# Designing a minibinder against an SRPBCC domain-containing protein

The target is an SRPBCC domain-containing protein, with this sequence: MELYTEIQINATPERLWRILTDFASYPQWNPFIRRASGKPEKGEQLEVYLQPEGAGGMTFQPRVLKAEPGRELRWRGHLLIPGLFDGEHIFIIEPLVAGGVRFIQREIVTGLLVPLFAQ

The starting design is a 65-residue minibinder: MSFEEMKELAKYLYEKSEEYARKDNSKEAKRVAFLYHVLYLALLFLITFSSIAEALAERIDEEEQ

Predicted complex (target, then binder):
């Protein structure tokens, strides 16, 4: 199962990269992330606490697969145990000739639970 | 399924998990509660990370004003 989002953002690739990789600031702008930490470096393990208002939360510990400044951030993690519900998240920053960037987000989800959501 | 439909489904799954967790101490009720909770967590995972692009764009637009 793959989720794809593309959006144009009026920012330089460098500025977008700095915001995207400032994990500690995610709670300031993402309503579902209460805490995030880690380094945007290949092989590093991040810690992200997800919780919507009024419900239970979870800790997610993805590993960074790729971190090319101003170009691509990629991480991968799983729910509970590997193979149950595994997510690879890919963020691509493409500069536009007229200025700004095309920000692409791909989410590739695999595992035993996926058929329940793919319909 | 839209982002809003995912959020509504997540709320439903969470509420059902809580309902069965309180129903009684039977092993069957606990298994049903656990199944709803796992589905809720999977959907929370999808909702949270699918929200990043638009939330980030809005943060940047607010700084430009």
């Amino acid at each position: 199962m793959e989720l794809y989002t593309e959006i144009q953002i009026n920012a330089t690739p460098e500025r977008l990269w700095r915001i995207l990789t400032d994990f500690a600031s995610y709670p300031q702008w993402n309503p579902f992330i209460r805490r995030a930490s880690g380094k945007p470096e290949k092989g590093e393990q991040l810690e992200v606490y997800l919780q919507p208002e009024g419900a239970g939360g979870m800790t997610f510990q993805p590993r960074v697969l790729k971190a090319e400044p101003g170009r691509e951030l990629r991480w991968r993690g799983h729910l509970l145990i590997p193979g149950l519900f595994d997510g690879e998240h890919i963020f691509i920053i493409e500069p536009l000739v007229a200025g700004g960037v095309r920000f692409i987000q791909r989410e590739i989800v695999t595992g035993l639970l996926v058929p329940l959501f793919a319909q | 399924m839209s982002f809003e439909e995912m959020k509504e489904l997540a709320k439903y799954l969470y509420e059902k998990s809580e309902e069965y967790a309180r129903k009684d101490n039977s092993k069957e009720a606990k298994r049903v509660a656990f199944l709803y909770h796992v589905l809720y967590l999977a959907l929370l995972f999808l909702i949270t990370f699918s929200s990043i692009a638009e939330a980030l764009a809005e943060r940047i637009d607010e700084e430009e004003q």

The binder's second helix lies along a largely hydrophobic site built from the target's strands, helices and loops. Its earlier turns meet the target's Leu79, Leu80, Phe85 and Phe117, its middle meets Phe32, Leu50, Phe60 and Trp75, and its far end reaches Trp29, Ile19 and Arg15. The binder's first helix touches target Phe32 and the loop containing Ala55 and Gly56.

None of these binders has been made or assayed, and every structure and outcome is a prediction. Each trial mutates the current lead, the best design up to that point.

## Thr48→Ile

What happens when Thr48, midway along the second helix, becomes isoleucine? The mutant ranks worse than the starting design.

Both side chains touch target Phe32, Ile33 and Leu50, so the extra bulk finds no new partner. Binder Ser50 gains hydrogen bonds to target Gln105 and Glu107, but binder Phe3 loses target Phe32 and binder Phe45 loses target His89. The larger residue may nudge the helix out of its fit.

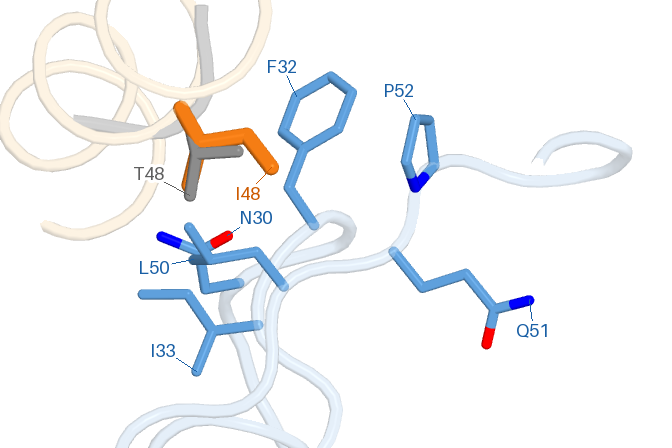
Thr48→Ile is shown with the old side chain in gray, the new one in orange, and target residues including Phe32, Ile33 and Leu50 in blue. Here and below, any dashes link polar atoms that lie close in one sampled model; the discussion ignores those that don't recur across predictions.

## Ala42→Val

How does valine fare in place of Ala42, earlier in the same helix? Predicted binding is essentially unchanged, and the starting design stays the lead.

Valine keeps alanine's contacts with target Phe85 and Phe117 and adds Leu79, while binder Leu46 loses target Met1. There seems to be room for a slightly larger nonpolar group, but no reward for it.

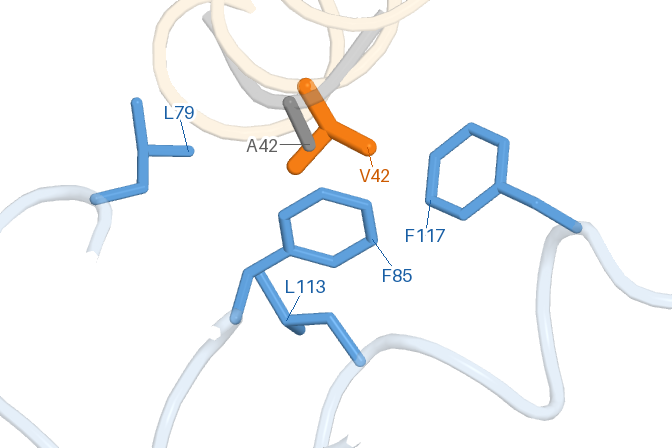
Ala42→Val is shown with target Leu79, Phe85, Leu113 and Phe117.

## Ala42→Glu

And what about glutamate at that position? This design is expected to be a much weaker binder.

No reliable bound arrangement emerges, so there are no new contacts to inspect. Alanine sits against the rings of target Phe85 and Phe117, and a carboxylate there would probably give up its water without finding a polar partner.

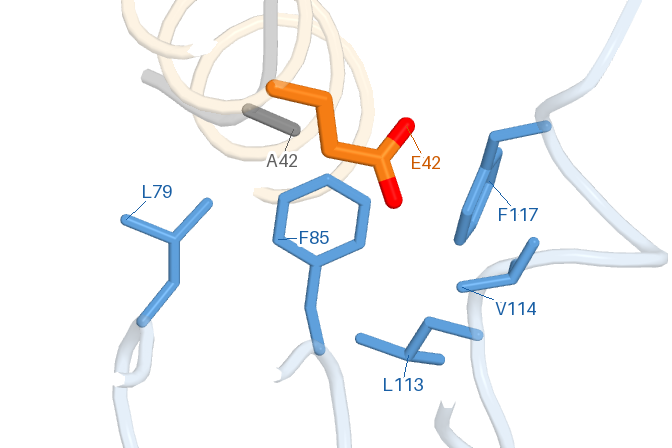
Ala42→Glu is shown with target Leu79, Phe85, Leu113, Val114 and Phe117.

## Leu46→Phe

One turn along, what does replacing Leu46 with phenylalanine do? It is predicted to diminish binding.

Leucine touches target Met1 and Phe85. The ring keeps Met1 but trades Phe85 for Leu3, Glu107 and Val109, and binder Phe3 loses target Phe32. Wider contact need not mean better contact: a hydrophobic partner has gone, and one of the new neighbors is an acid.

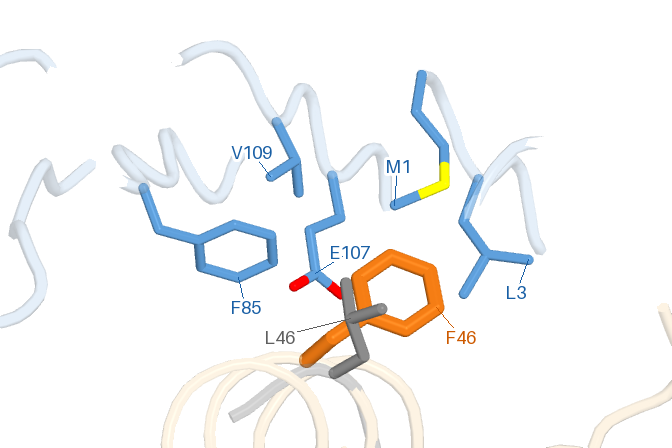
Leu46→Phe is shown with target Met1, Leu3, Phe85, Glu107 and Val109.

## Phe49→Tyr

What follows from adding a hydroxyl to Phe49, in the middle of the second helix? The mutation is computed to be unfavorable.

Phenylalanine nestles among target Leu50, Phe60, Trp75 and His89. Tyrosine keeps Trp75, His89 and the backbone hydrogen bond to target Gln105, but leaves Leu50 and Phe60 and meets Glu107. The hydroxyl may keep the ring from settling against the pocket's nonpolar wall.

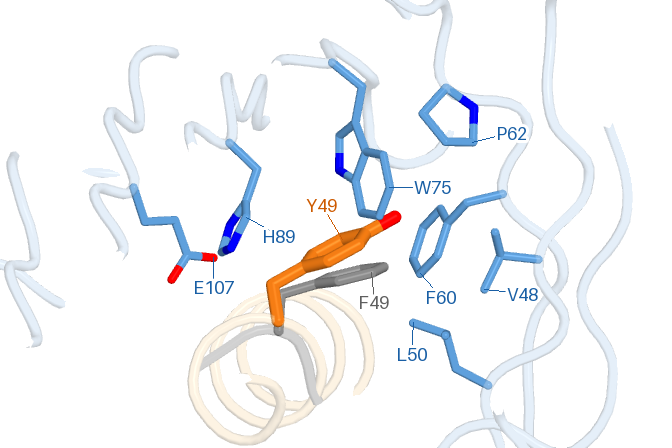
Phe49→Tyr is shown with target Leu50, Phe60, Trp75, His89 and Glu107.

## Leu56→Phe

Farther along the helix, how does phenylalanine compare with Leu56? It is expected to reduce affinity sharply.

Leucine sits among target Leu16, Ile19, Trp29 and Phe103. Phenylalanine touches all of these plus Ile9 and Leu20, yet binder Ser51 loses target Phe32 and binder Ile60 loses target Ala11. A likely reading is that leucine already fills the pocket and the rigid ring crowds it.

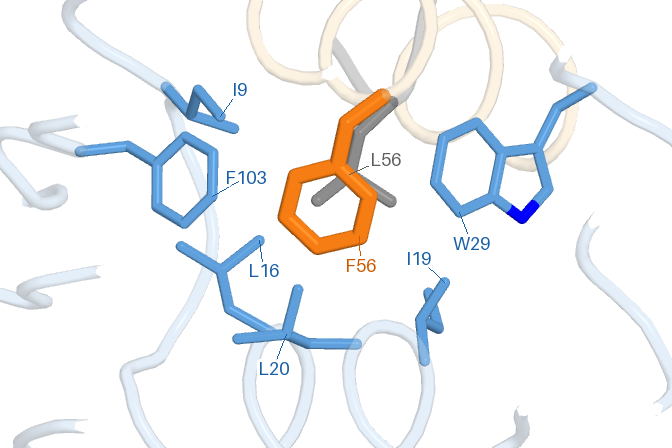
Leu56→Phe is shown with target Ile9, Leu16, Ile19, Leu20, Trp29 and Phe103.

## Arg59→Gln

What if Arg59, near the helix's end, becomes a neutral glutamine? The design ranks about level with the lead and is set aside.

Both residues rest against target Trp29, suggesting that this contact does not need a positive charge.

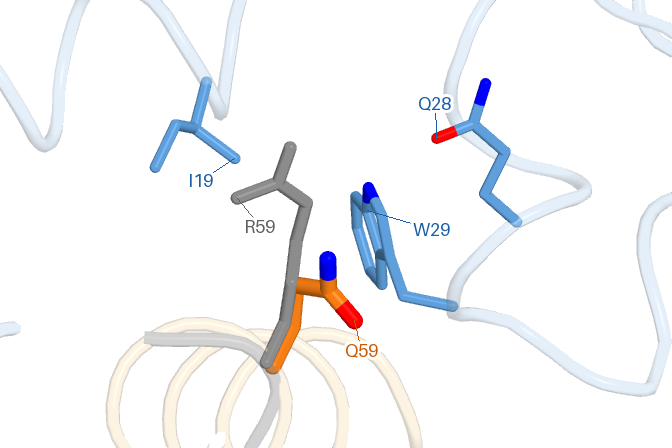
Arg59→Gln is shown with target Ile19, Gln28 and Trp29.

## Val38→Thr

Back toward the start of that helix, what comes of swapping Val38 for threonine? The computed effect on binding is negligible, so the lead stands.

Valine touches target Leu80, whereas threonine, similar in shape but more polar, only grazes Leu79, Leu80, Leu84 and Leu113. The original contact probably contributes little.

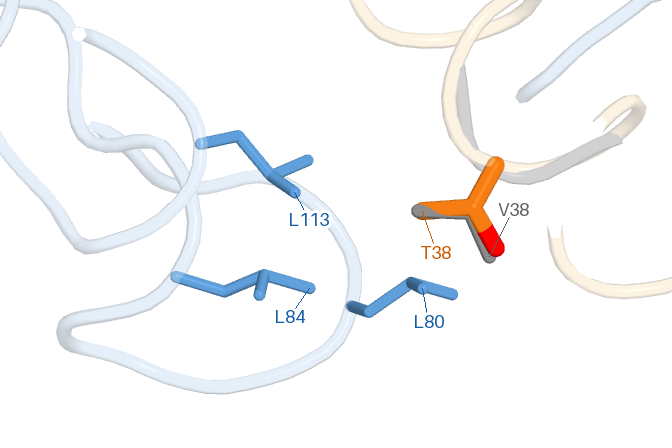
Val38→Thr is shown with target Leu80, Leu84 and Leu113.

## Ile60→Thr

How does threonine do in place of Ile60, at the helix's far end? This mutant ranks far worse.

Isoleucine fits against target Ile9, Ala11 and Ile19. Threonine loses them all and merely brushes Arg15. The binder shifts as a whole, and even its distant Tyr40 loses a hydrogen bond to the backbone of target Gly56. Ile60 appears to be a hydrophobic anchor that a short, polar residue cannot replace.

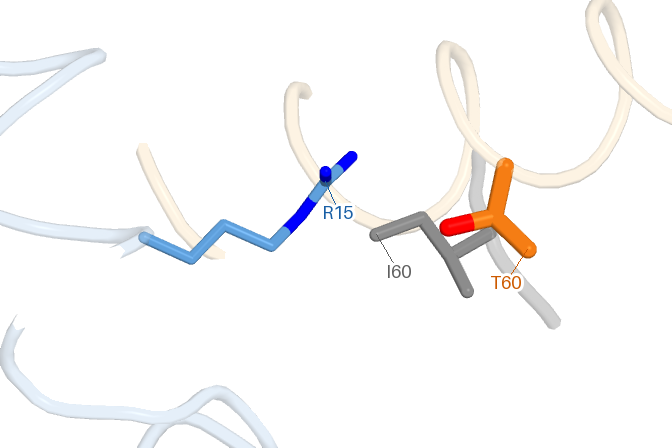
Ile60→Thr is shown near target Arg15, with the old binder overlaid on the new pose.

## Ala53→Val

What does valine do at Ala53, where the second helix faces the target's strands? The result is expected to be a weaker binder.

Alanine touches target Phe103, and its backbone hydrogen-bonds to target Gln105. Valine adds side-chain contacts with Thr5, Ile7 and Gln105, but the hydrogen bond disappears. Its branched side chain may prevent the close approach that bond needs.

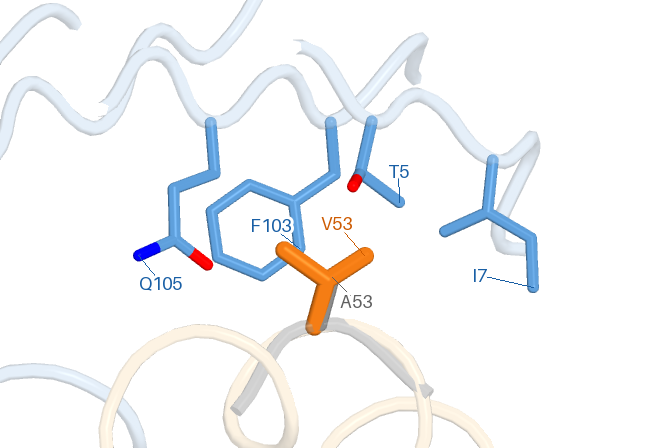
Ala53→Val is shown with target Thr5, Ile7, Phe103 and Gln105.

## Phe49→Leu

Returning to Phe49, how does leucine perform? Leucine is predicted to diminish binding.

It retains target Phe60, Trp75 and His89 and adds a backbone hydrogen bond to His89. Like tyrosine, however, it loses target Leu50 and meets Glu107, while binder Phe45 loses His89. Phenylalanine seems to span this pocket better than either a smaller or a more polar residue.

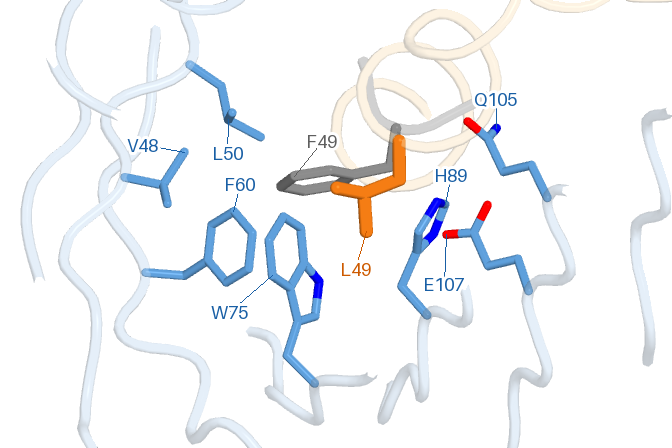
Phe49→Leu is shown with target Leu50, Phe60, Trp75, His89, Gln105 and Glu107.

## Lys11→Tyr

Over on the first helix, what happens when Lys11 becomes tyrosine? The mutation is predicted to boost binding, and this design becomes the current lead.

Lysine has no lasting contact with the target. Tyrosine lies against target Glu53 and Ala55 and hydrogen-bonds to the backbone of Glu53. An exposed loop plausibly suits this side chain, offering a surface for the ring and a backbone partner for the hydroxyl.

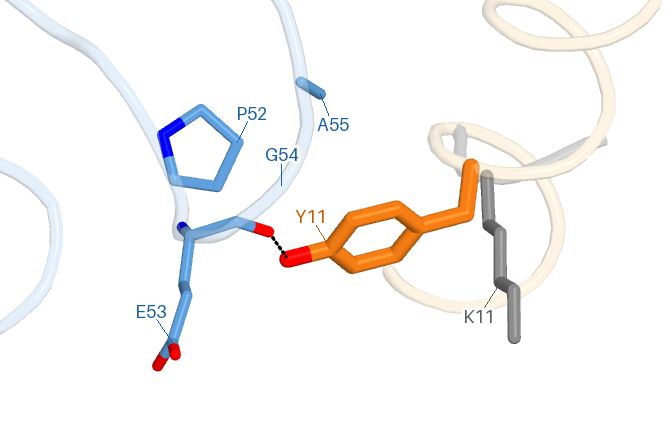
Lys11→Tyr is shown with target Pro52, Glu53, Gly54 and Ala55.

## Ala53→Val with Tyr11 in place

How does valine at binder position 53 fare in this new lead? It again ranks worse.

Alanine now touches target Thr5 as well as Phe103. Valine adds Ile7 and a side-chain contact with Gln105, but once more forfeits the backbone hydrogen bond to Gln105. The repeat supports the idea that this position needs to stay small.

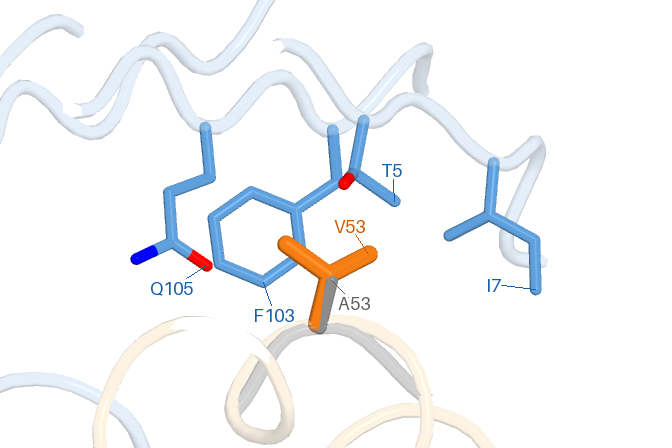
Ala53→Val in the Tyr11 design is shown with target Thr5, Ile7, Phe103 and Gln105.

## Arg59→Lys

What about exchanging Arg59 for another basic residue, lysine? Expected affinity hardly moves, and arginine stays.

Lysine keeps the contact with target Trp29 and adds Ile19. Together with the glutamine result, this suggests that various long polar side chains can cover the tryptophan.

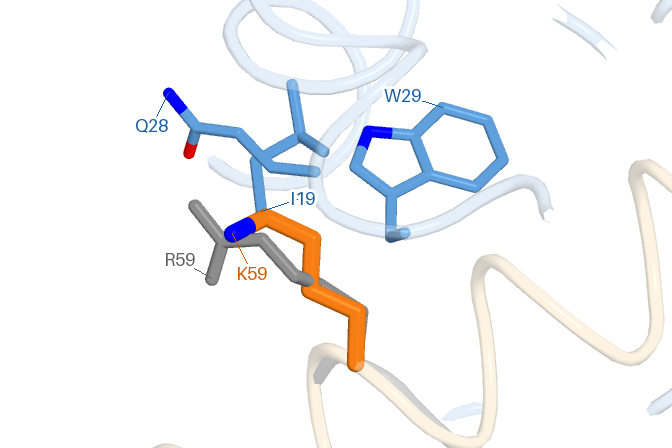
Arg59→Lys is shown with target Ile19, Gln28 and Trp29.

## Glu63→Ile

Near the binder's C-terminus, what is the effect of turning Glu63 into isoleucine? The design ranks much the same, and the mutation is not kept.

Glutamate's salt bridge with target Arg15 gives way to glancing contact with Arg15 and Ile19. The bridge may be worth little at this edge, or its loss may be offset as binder Arg59 hydrogen-bonds to target Gln28 and binder Ile60 reaches target Leu16.

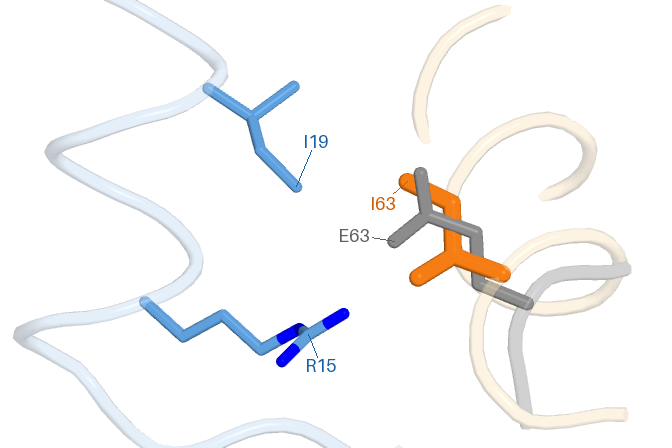
Glu63→Ile is shown with target Arg15 and Ile19.

## Thr48→Ile with Tyr11 in place

How does isoleucine at binder position 48 behave alongside Tyr11? As before, it is computed to be unfavorable.

This time it keeps target Ile33 and Leu50 but gives up Phe32. Binder Phe49 also loses target Leu50, and binder Ile52 loses target Trp29. The details differ between the two trials, but both suggest that added bulk disturbs other contacts.

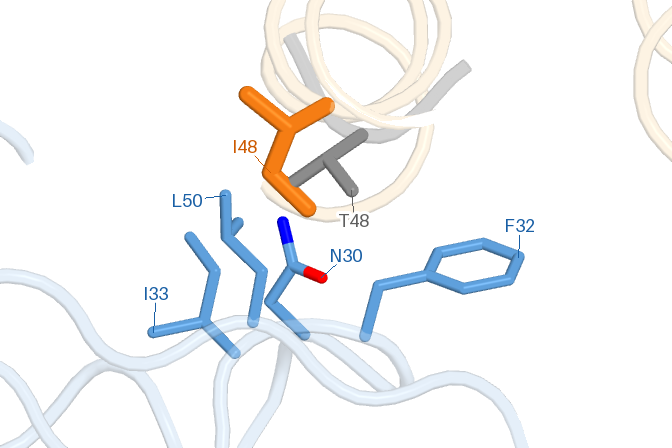
Thr48→Ile in the Tyr11 design is shown with target Asn30, Phe32, Ile33 and Leu50.

## Phe45→Ile

What happens when isoleucine replaces Phe45, in the middle of the second helix? The mutation is expected to enhance affinity, and it is carried forward.

Phenylalanine touches target Phe60, Phe85, Gly87 and His89. Isoleucine keeps Phe60 and otherwise meets Met58 and Leu79, a wholly nonpolar set of partners. Binder Leu39 gains target Leu113 and the backbone of binder Ser50 hydrogen-bonds to target Glu107, although contacts with target Met1 and Ile7 lapse. The smaller side chain may let the helix seat more comfortably.

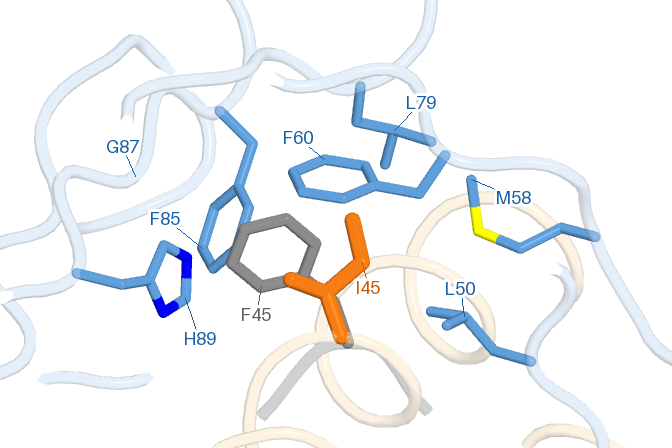
Phe45→Ile is shown with target Met58, Phe60, Leu79, Phe85, Gly87 and His89.

## The final design

The best design overall carries Lys11→Tyr/Phe45→Ile. It ranks far better than the start, and its interface is predicted with confidence.

Its sequence is: MSFEEMKELAYYLYEKSEEYARKDNSKEAKRVAFLYHVLYLALLILITFSSIAEALAERIDEEEQ

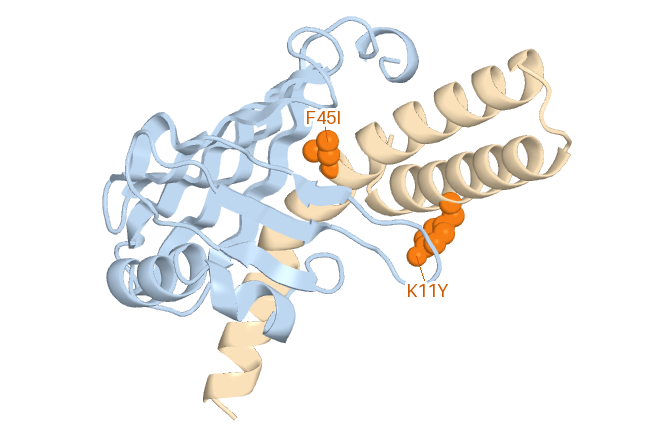
The final complex is shown with the target in pale blue, the binder in pale orange and the side chains that differ from the start as orange spheres.

## What this target wants

The predictions favor a helix whose nonpolar face is closely sized to the site. Binder Phe49 suits the pocket formed by target Leu50, Phe60 and Trp75, while binder Leu56 and Ile60 appear to anchor the far end around target Ile19. At binder position 45, isoleucine facing target Met58, Phe60 and Leu79 is preferred to phenylalanine. On the first helix, Tyr11 adds ring contact and a hydrogen bond to the target's Glu53 loop.

Elsewhere on the binder, the predictions favor alanine or valine at 42, leucine at 46, threonine at 48 and alanine at 53, where the backbone can bond to target Gln105. Positions 38, 59 and 63 tolerate the substitutions tried. The changes predicted to cost most are a negative charge at 42, an aromatic ring at 56 and a short polar residue at 60. Extra bulk at 46, 48 or 53 is also disfavored, even when it touches more of the target.